The surface we are looking at is a helix and a neighbouring strand on prefoldin subunit 2 from Babesia. The helix presents acidic and hydrophobic side chains, while the strand offers arginines, a tyrosine and backbone available for hydrogen bonding. Every structure and outcome here comes from computation and has not been checked by measurement.

Here is the target: MDSIEAKREAYKKLEKERVRLLGQMDDLSQESAEHTLVLNTLSTLPDDRRCYRIIGKVAVERTVAEVRPALAAYAEKVNELQKATEEKLNFINQEVAKLTRAFTTPTENA

And here is our starting minibinder, 84 residues long: MRSRSRSRIVAFELPDADGEPAVFVIEGTLEEAVEEMIKFLEDQGLSDEEIERVFRKAFGDDEEAVRLFRRFLRIFRRFRRRRR

Predicted structure:
Amino acid sequence: MDSIEAKREAYKKLEKERVRLLGQMDDLSQESAEHTLVLNTLSTLPDDRRCYRIIGKVAVERTVAEVRPALAAYAEKVNELQKATEEKLNFINQEVAKLTRAFTTPTENA
Amino acid sequence: MRSRSRSRIVAFELPDADGEPAVFVIEGTLEEAVEEMIKFLEDQGLSDEEIERVFRKAFGDDEEAVRLFRRFLRIFRRFRRRRR
């Protein structure tokens, strides 16, 4: 397998992973936005406001004070996953840049 | 093609069955969230116009959510007519 063909295959592999991570980032961004909207709604309400939580068709009466911390903890997990995904994207982008530079350095790829 | 299987969450403010101010937080798949929201709004006696307004605030213009909304609203409207 020649050197140029090996670099093209590495580039394709990195691009596939980048597309996957961008899709994952989009999903996390939408999830974060949804939780932010819910938390903002709850933040405007009294702590003792009745809060009916419906999960998988099970309805439980709670208060805003009880539900807010649970949703905030989940939103924090989403934020952590966003940060990890962004770091992976940064790494992939750096590796793509290295390969692009190698394609433009002719004596080493001849 | 990518599935919309991720968990969704939506909240809306309405009086509960006792007439007290409340907030309803629904979690589940898109289909579950839309179905449960319409069920709760129908059980509270909201008009179709009020239900659509709450739905639009919660889900916006998400095409799959709109399709599910129309389907479930049609189903629940049929049940409401039989109860009358």
């Amino acid at each position: 397998m020649d050197s140029i063909e090996a670099k093209r295959e590495a580039y394709k592999k990195l691009e596939k992973e980048r597309v996957r991570l961008l899709g994952q980032m989009d999903d996390l961004s939408q999830e974060s936005a949804e939780h932010t909207l819910v938390l903002n709604t709850l933040s405007t309400l009294p702590d003792d406001r009745r809060c009916y939580r419906i999960i998988g068709k099970v309805a439980v009466e709670r208060t805003v004070a009880e539900v807010r911390p649970a949703l905030a903890a989940y939103a924090e997990k989403v934020n952590e996953l966003q940060k990890a995904t962004e770091e992976k994207l940064n790494f992939i982008n750096q590796e793509v840049a290295k390969l692009t530079r190698a394609f433009t350095t002719p004596t080493e790829n001849a | 093609m990518r599935s919309r299987s991720r968990s969704r969450i939506v909240a809306f403010e309405l009086p509960d069955a006792d007439g007290e101010p409340a907030v309803f937080v629904i979690e589940g798949t898109l289909e579950e969230a839309v179905e449960e929201m319409i069920k709760f709004l129908e059980d509270q006696g909201l008009s179709d116009e009020e239900i659509e307004r709450v739905f639009r605030k919660a889900f916006g213009d998400d095409e799959e959510a709109v399709r599910l909304f129309r389907r479930f609203l049609r189903i629940f409207r049929r049940f409401r007519r039989r109860r009358r």

The binder's second strand pairs with the target's strand from Arg50 to Ile54. Its first strand and the loop before it lie against the target's helix, around Glu34 and Val38. Each trial makes a few swaps in the best design so far, which I call the template.

Trial 1 makes p.Ser3Asn, p.Glu27Ser and p.Glu36Gln, and we can flag a possible affinity gain. On the binder's second strand, Ser27 trades a salt bridge with target Arg53 for a hydrogen bond, keeping the backbone pairing but losing contact with target Ile55. Binder Asn3 grazes target Asp27, and Gln36, on the binder's first helix, still rests against target Lys57. We cannot divide the credit, and all three swaps enter the template.

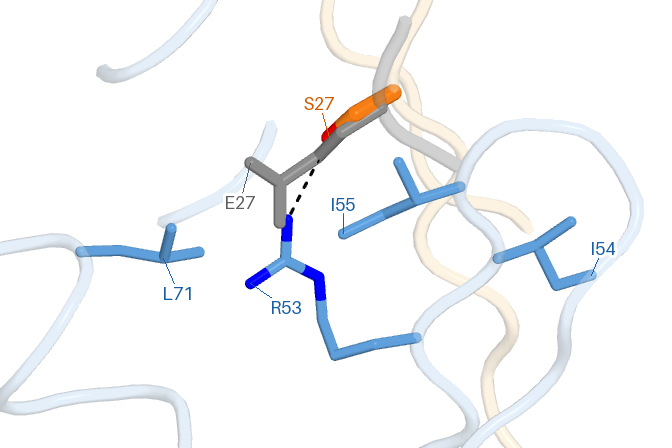
The swap p.Glu27Ser beside target Arg53, Ile54 and Ile55, with the old side chain gray, the new one orange and target residues blue. Each close-up shows one of several predicted models, with close polar atoms joined by dashes; a bond that most other predictions lack is treated as absent in the text.

Trial 2 combines p.Asn3Asp, p.Pro21Tyr and p.Val23Leu, which are predicted to weaken affinity greatly. The model no longer places the binder reliably. In the template, binder Pro21 meets target Arg49, and Val23 nestles against target Leu42, Leu45 and Cys51. Larger side chains may crowd this end of the pairing. The template stands.

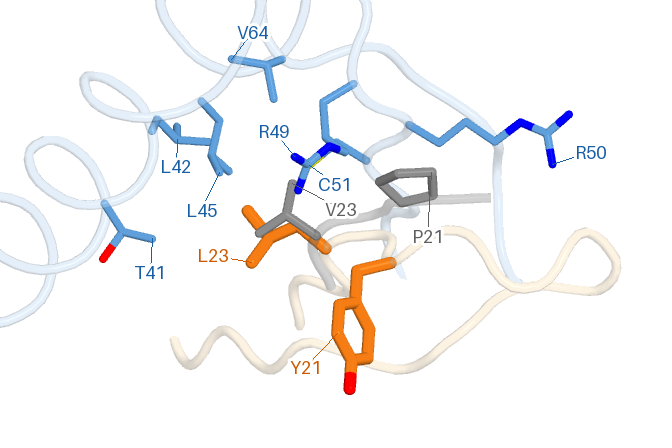
The swaps p.Val23Leu and p.Pro21Tyr near target Leu42, Leu45, Arg49 and Cys51.

With p.Arg6Lys, p.Val23Met and p.Ile26Leu in place, the trial 3 binder is predicted to fall far short of the template. In the binder's opening loop, Lys6 lacks the arginine's salt bridge to target Glu34. Met23 loses target Leu42, and although Leu26 still meets target Ile54, binder Ser27 loses its backbone bond to that residue. Any of these could matter, and none of the swaps is kept.

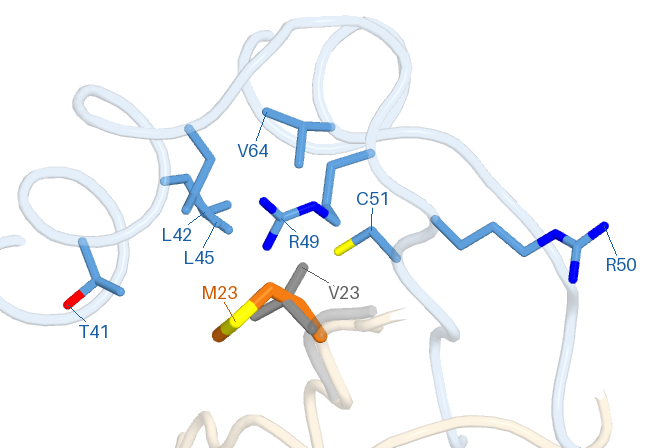
The swap p.Val23Met near target Leu42, Leu45 and Cys51.

Trial 4 brings p.Ile9Val, p.Asp18Ile and p.Ile26Gln, and the flag is a possible large affinity loss. No dependable complex emerges. Binder position 9, which lies against the target's helix, gets smaller. Isoleucine at 18 cannot form the old salt bridge to target Arg50, and glutamine at 26 puts a polar group where the binder met target Ile54. We cannot single out a cause, and we keep the template.

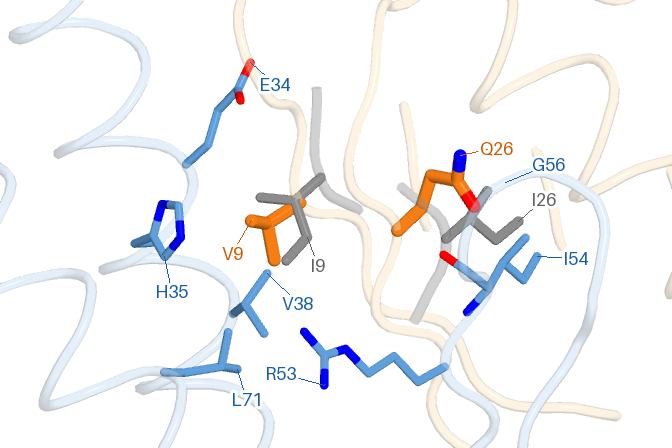
The swaps p.Ile9Val and p.Ile26Gln with target His35, Val38 and Ile54.

In trial 5, note that p.Arg8Gln, p.Asp16Phe and p.Asp18Gly are expected to weaken affinity sharply. Again the binder's placement is uncertain. Each swap removes a salt-bridging charge: binder Arg8 pairs with target Glu34, and both aspartates with target Arg50. Losing these together is a plausible explanation, and the variant is dropped.

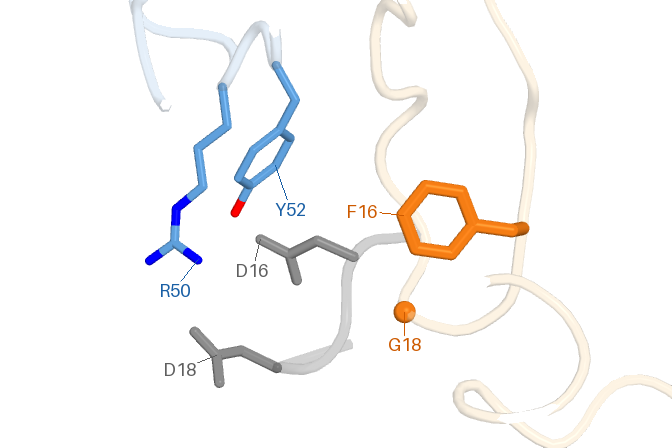
The swaps p.Asp16Phe and p.Asp18Gly, laid onto the earlier design's pose, beside target Arg50 and Tyr52.

With p.Met1Arg and p.Ser27Leu, the trial 6 binder appears in the model to underperform the template. Binder position 1 makes no lasting contact either way. Leu27 only brushes target Arg53, losing both the hydrogen bond to it and the backbone bond to target Ile54. Binder Glu13 also loses its salt bridge to target Arg49. A greasy side chain may be a poor partner for Arg53, and the template holds.

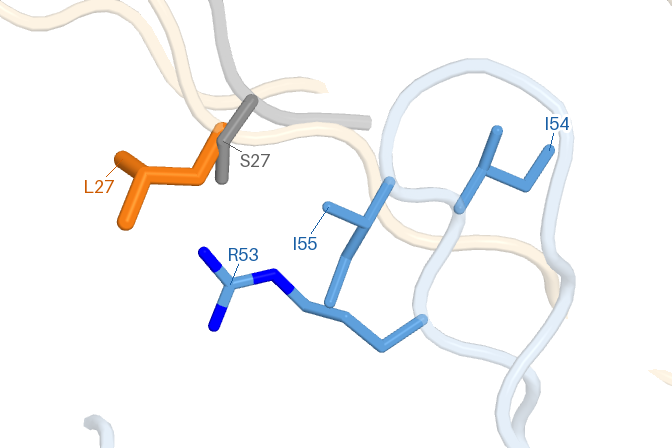
The swap p.Ser27Leu beside target Arg53, Ile54 and Ile55.

Trial 7 pairs p.Ser5Asn with p.Arg84Gln, flagged as a possible affinity gain. Neither binder loop position holds on to the target, before or after. Elsewhere, binder Ile9 gains a backbone hydrogen bond to target Glu34, while binder Arg6 loses a hydrogen bond to target Gln30. The contacts do not really explain this result. Both swaps join the template.

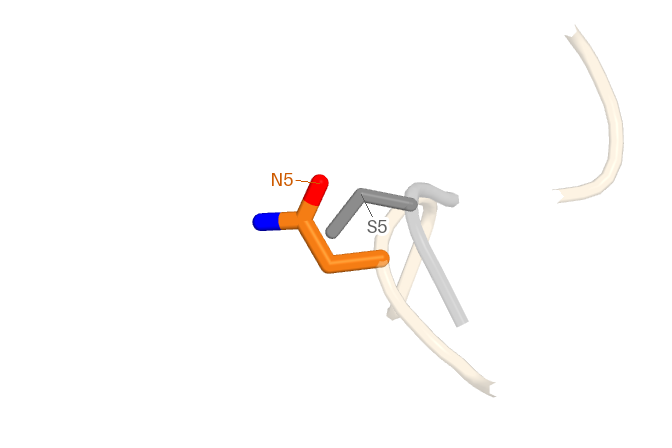
The swap p.Ser5Asn, with no target residue close enough to be drawn.

For trial 8, p.Arg6His and p.Gln36His are predicted to weaken affinity considerably. Binder Arg6 lay along target Asp27 and Gln30 and formed a salt bridge with Glu34, whereas the shorter, mostly neutral histidine only skims the target's helix. Binder His36 gains a hydrogen bond to the backbone of target Gly56 but loses Lys57. I suspect the missing salt bridge, though it is not tested alone. We keep neither swap.

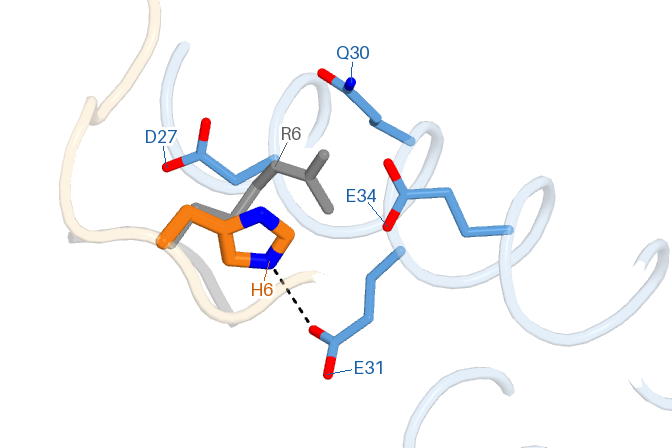
The swap p.Arg6His facing target Asp27, Gln30, Glu31 and Glu34.

With p.Ala22Val, p.Phe24Asn and p.Val25Phe, trial 9 is expected to bind far more weakly than the template. The model cannot settle on a complex. All three lie in the binder's pairing strand, where Ala22 and Phe24 contact target Tyr52, and Val25 bonds to the backbone of target Tyr52 and Ile54. Added bulk or the lost ring at 24 could spoil that fit, and the template stays.

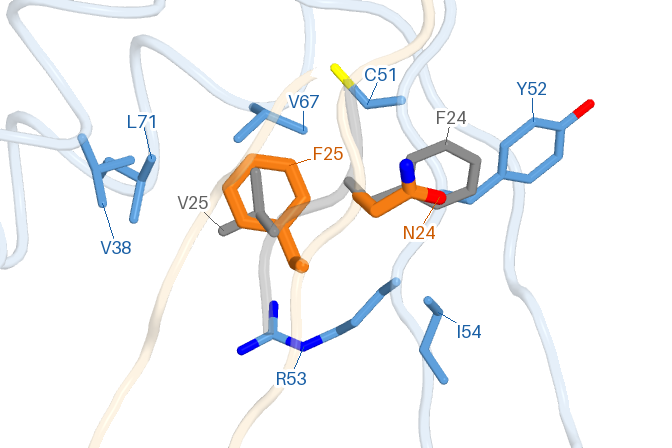
The swaps p.Val25Phe and p.Phe24Asn near target Cys51, Tyr52, Arg53 and Ile54.

Trial 10 takes p.Ala22Val with p.Val23Leu, and we flag a possible large affinity loss. The backbone pairing survives, but binder Leu23 loses target Leu45. Binder Asp16 also lets go of target Tyr52, and binder Glu13 loses its salt bridge to target Arg49. Even modest enlargement here seems to disturb the neighbouring strand, so the template is unchanged.

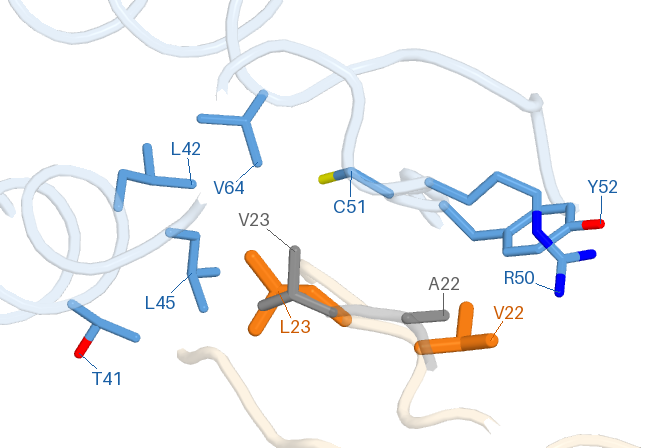
The swaps p.Val23Leu and p.Ala22Val near target Leu42, Leu45, Arg50 and Tyr52.

In trial 11, p.Arg2Ser and p.Met37Leu leave predicted affinity about where it is. Neither binder position, one in the opening loop and one in the first helix, has a persistent target contact before or after. Binder Arg6 regains its hydrogen bond to target Gln30, to no evident benefit. These swaps are not carried forward.

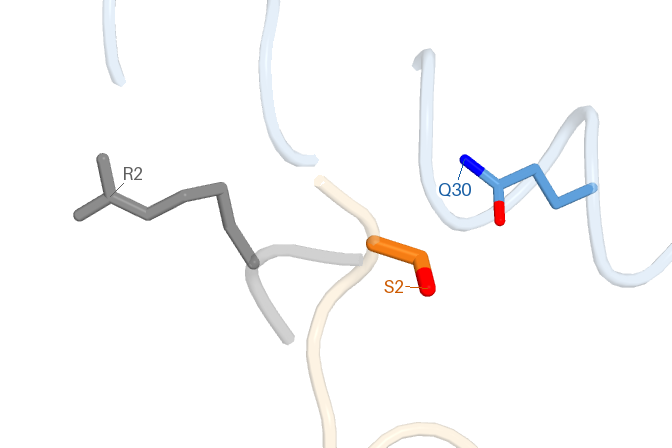
The swap p.Arg2Ser with target Gln30.

With p.Ile9Val and p.Phe40Val in place, the trial 12 binder is predicted to outbind the template. Binder Val9 gives up target Leu71 but keeps Glu34, His35 and Val38. Val40, in the binder's first helix, lightly touches target Ile54, and binder Ser27 adds a backbone bond to target Gly56. Smaller side chains may let the strands pair further, though neither swap is isolated. Both enter the template, so valine at 9 was probably not the sole trouble in trial 4.

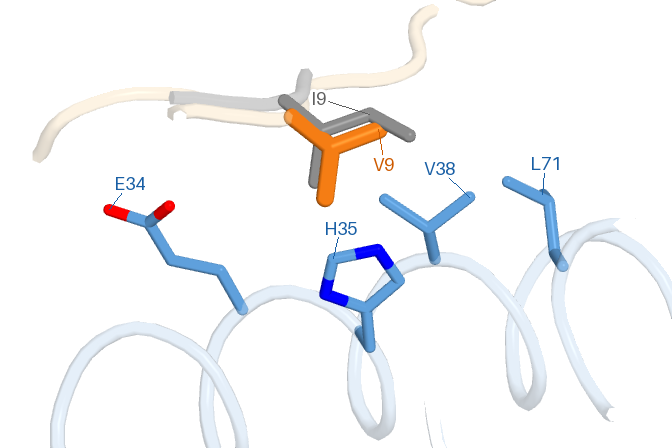
The swap p.Ile9Val against target Glu34, His35, Val38 and Leu71.

Trial 13 makes p.Phe24Leu and p.Ser27Asp, flagged as a possible steep drop in affinity. Binder Asp27 forms a salt bridge with target Arg53 but loses the backbone bond to Gly56. Leu24 still contacts target Tyr52, yet binder Asp16 loses its hydrogen bond to that tyrosine, and Val9 loses target Glu34. The new charge pair apparently cannot make up for these losses. The template stays.

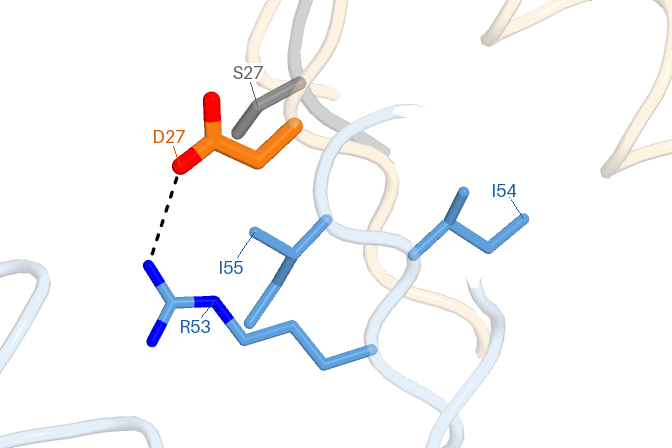
The swap p.Ser27Asp beside target Arg53, Ile54 and Ile55.

For trial 14, note that p.Arg2Ser and p.Lys57Ser leave the computed affinity essentially as is. Binder position 2 gives up only a glancing contact with target Asp26, and position 57, on the binder's second helix, has no regular partner on the target. Little changes at the interface, and we keep the template.

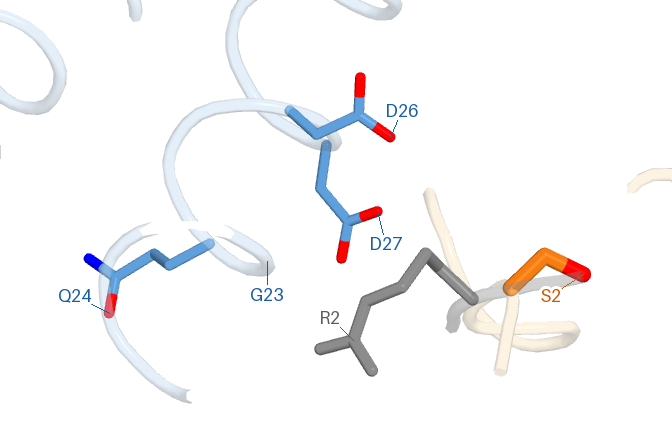
The swap p.Arg2Ser near target Asp26 and Asp27.

With p.Ser7Pro and p.Ala58Asn, the trial 15 binder appears to match the template in predicted binding. In the binder's opening loop, Pro7 replaces several faint contacts with a firmer one to target Glu31, while position 58 stays out of the interface. The loop seems to tolerate proline here without profiting, and neither swap is adopted.

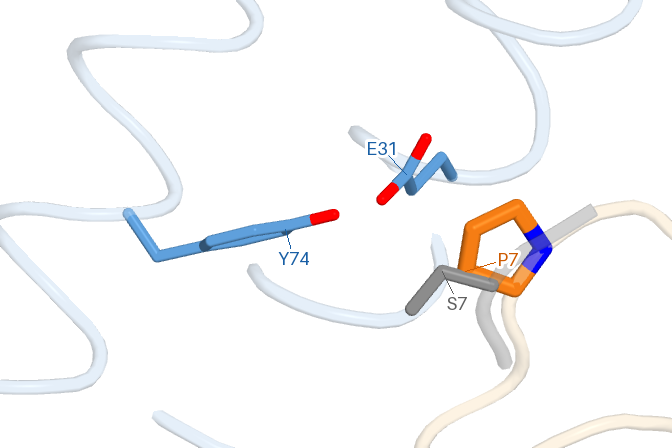
The swap p.Ser7Pro with target Glu31 and Tyr74.

Trial 16 combines p.Arg6His, p.Asp16Ala and p.Gln36Asn, and the flag is a possible major affinity loss. Binder His6 has no sustained target contact. Ala16 gives up the salt bridge to target Arg50 and the hydrogen bond to Tyr52. Asn36 exchanges target Lys57 for a hydrogen bond to the Gly56 backbone. Losing charge pairs at both ends of the site probably outweighs that, and the template remains.

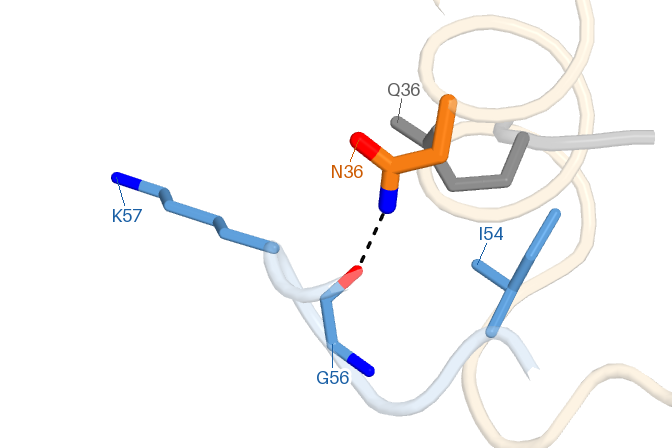
The swap p.Gln36Asn near target Ile54, Gly56 and Lys57.

In trial 17, p.Asn3Gln and p.Ala22Met are predicted to weaken affinity severely. Binder Gln3 loses a faint contact with target Asp27, while Met22 still lies against target Arg50 and Tyr52. Some contacts appear elsewhere, but binder Arg6, Arg8 and Val9 each lose contact with part of the target's helix. Bulk at 22 may shift the whole binder, which would fit the valine variants too. We discard both swaps.

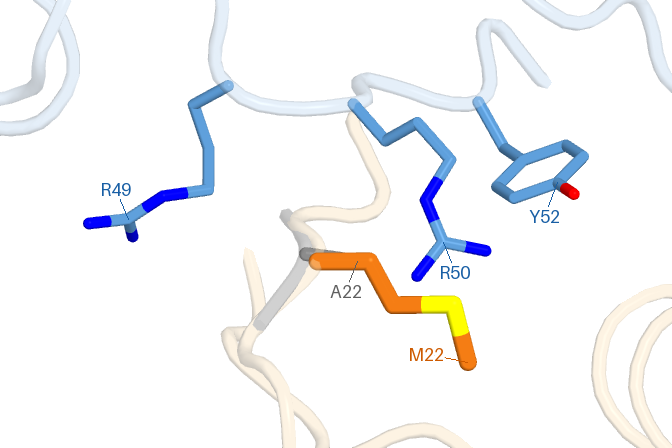
The swap p.Ala22Met beside target Arg49, Arg50 and Tyr52.

With p.Phe24Glu and p.Val25Tyr, trial 18 is expected to bind far less well than the template. The model finds no convincing arrangement. Glutamate replaces the binder ring that lay on target Tyr52, and tyrosine brings a large ring where valine fitted against target Cys51 and Arg53. As in trial 9, positions 24 and 25 change together, so either could be responsible. The template holds.

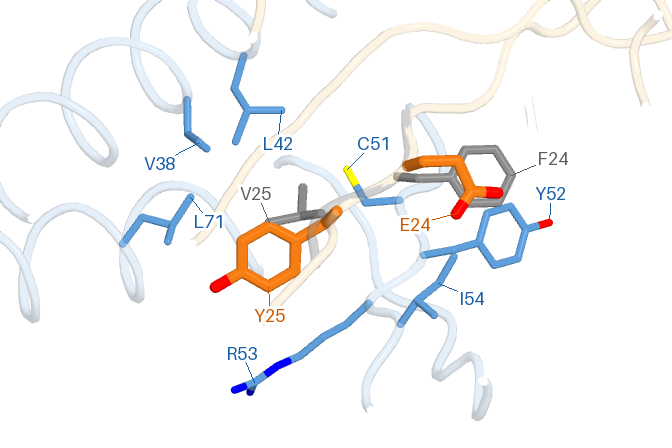
The swaps p.Val25Tyr and p.Phe24Glu near target Cys51, Tyr52, Arg53 and Ile54.

Trial 19 makes p.Ala11Pro and p.Ser27Glu, flagged as probably neutral for predicted affinity. Binder Pro11 keeps the contact with target Val38. Glu27 restores the salt bridge to target Arg53 and, unlike aspartate, retains the backbone bonds to both Ile54 and Gly56, though binder Glu13 loses its salt bridge to target Arg49. This cautions us against crediting serine alone for trial 1. The template is retained.

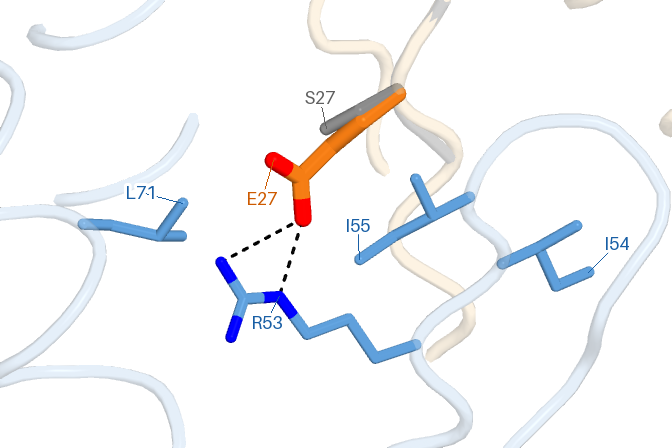
The swap p.Ser27Glu beside target Arg53, Ile54 and Ile55.

So the best design is the one from trial 12. It carries p.Ser3Asn, p.Ser5Asn, p.Ile9Val, p.Glu27Ser, p.Glu36Gln, p.Phe40Val and p.Arg84Gln, has a confidently modelled interface, and is predicted to bind far better than the start.

Here is its sequence: MRNRNRSRVVAFELPDADGEPAVFVISGTLEEAVEQMIKVLEDQGLSDEEIERVFRKAFGDDEEAVRLFRRFLRIFRRFRRRRQ

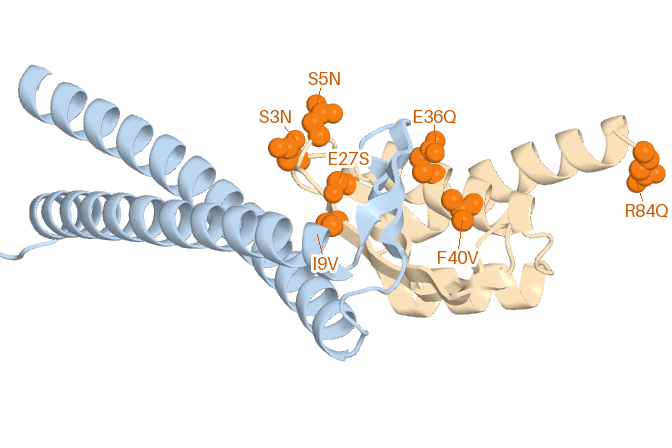
The whole final complex, with the target pale blue, the binder pale orange and side chains that differ from the start as orange spheres.

What does this target want? Bearing in mind that the swaps always came in groups, the predictions favor a binder strand paired with the target's backbone from Arg50 through Gly56. Along it, they favor small Ala22, compact Val23 and Val25, aromatic Phe24 against target Tyr52, and Ile26 against target Ile54. Binder position 27 suits serine or glutamate, which engage target Arg53 while preserving the pairing.

Around that strand, the predictions favor complementary charges: binder Arg6 and Arg8 for target Glu34, Glu13 for target Arg49, and Asp16 and Asp18 for target Arg50. They also favor valines at binder positions 9 and 40, tested as a pair, and keeping Gln36 beside target Ile54 and Lys57. They argue against enlarging binder positions 22, 23 or 25, giving up the ring at 24, putting leucine or aspartate at 27, and removing the charge pairs with target Glu34 and Arg50.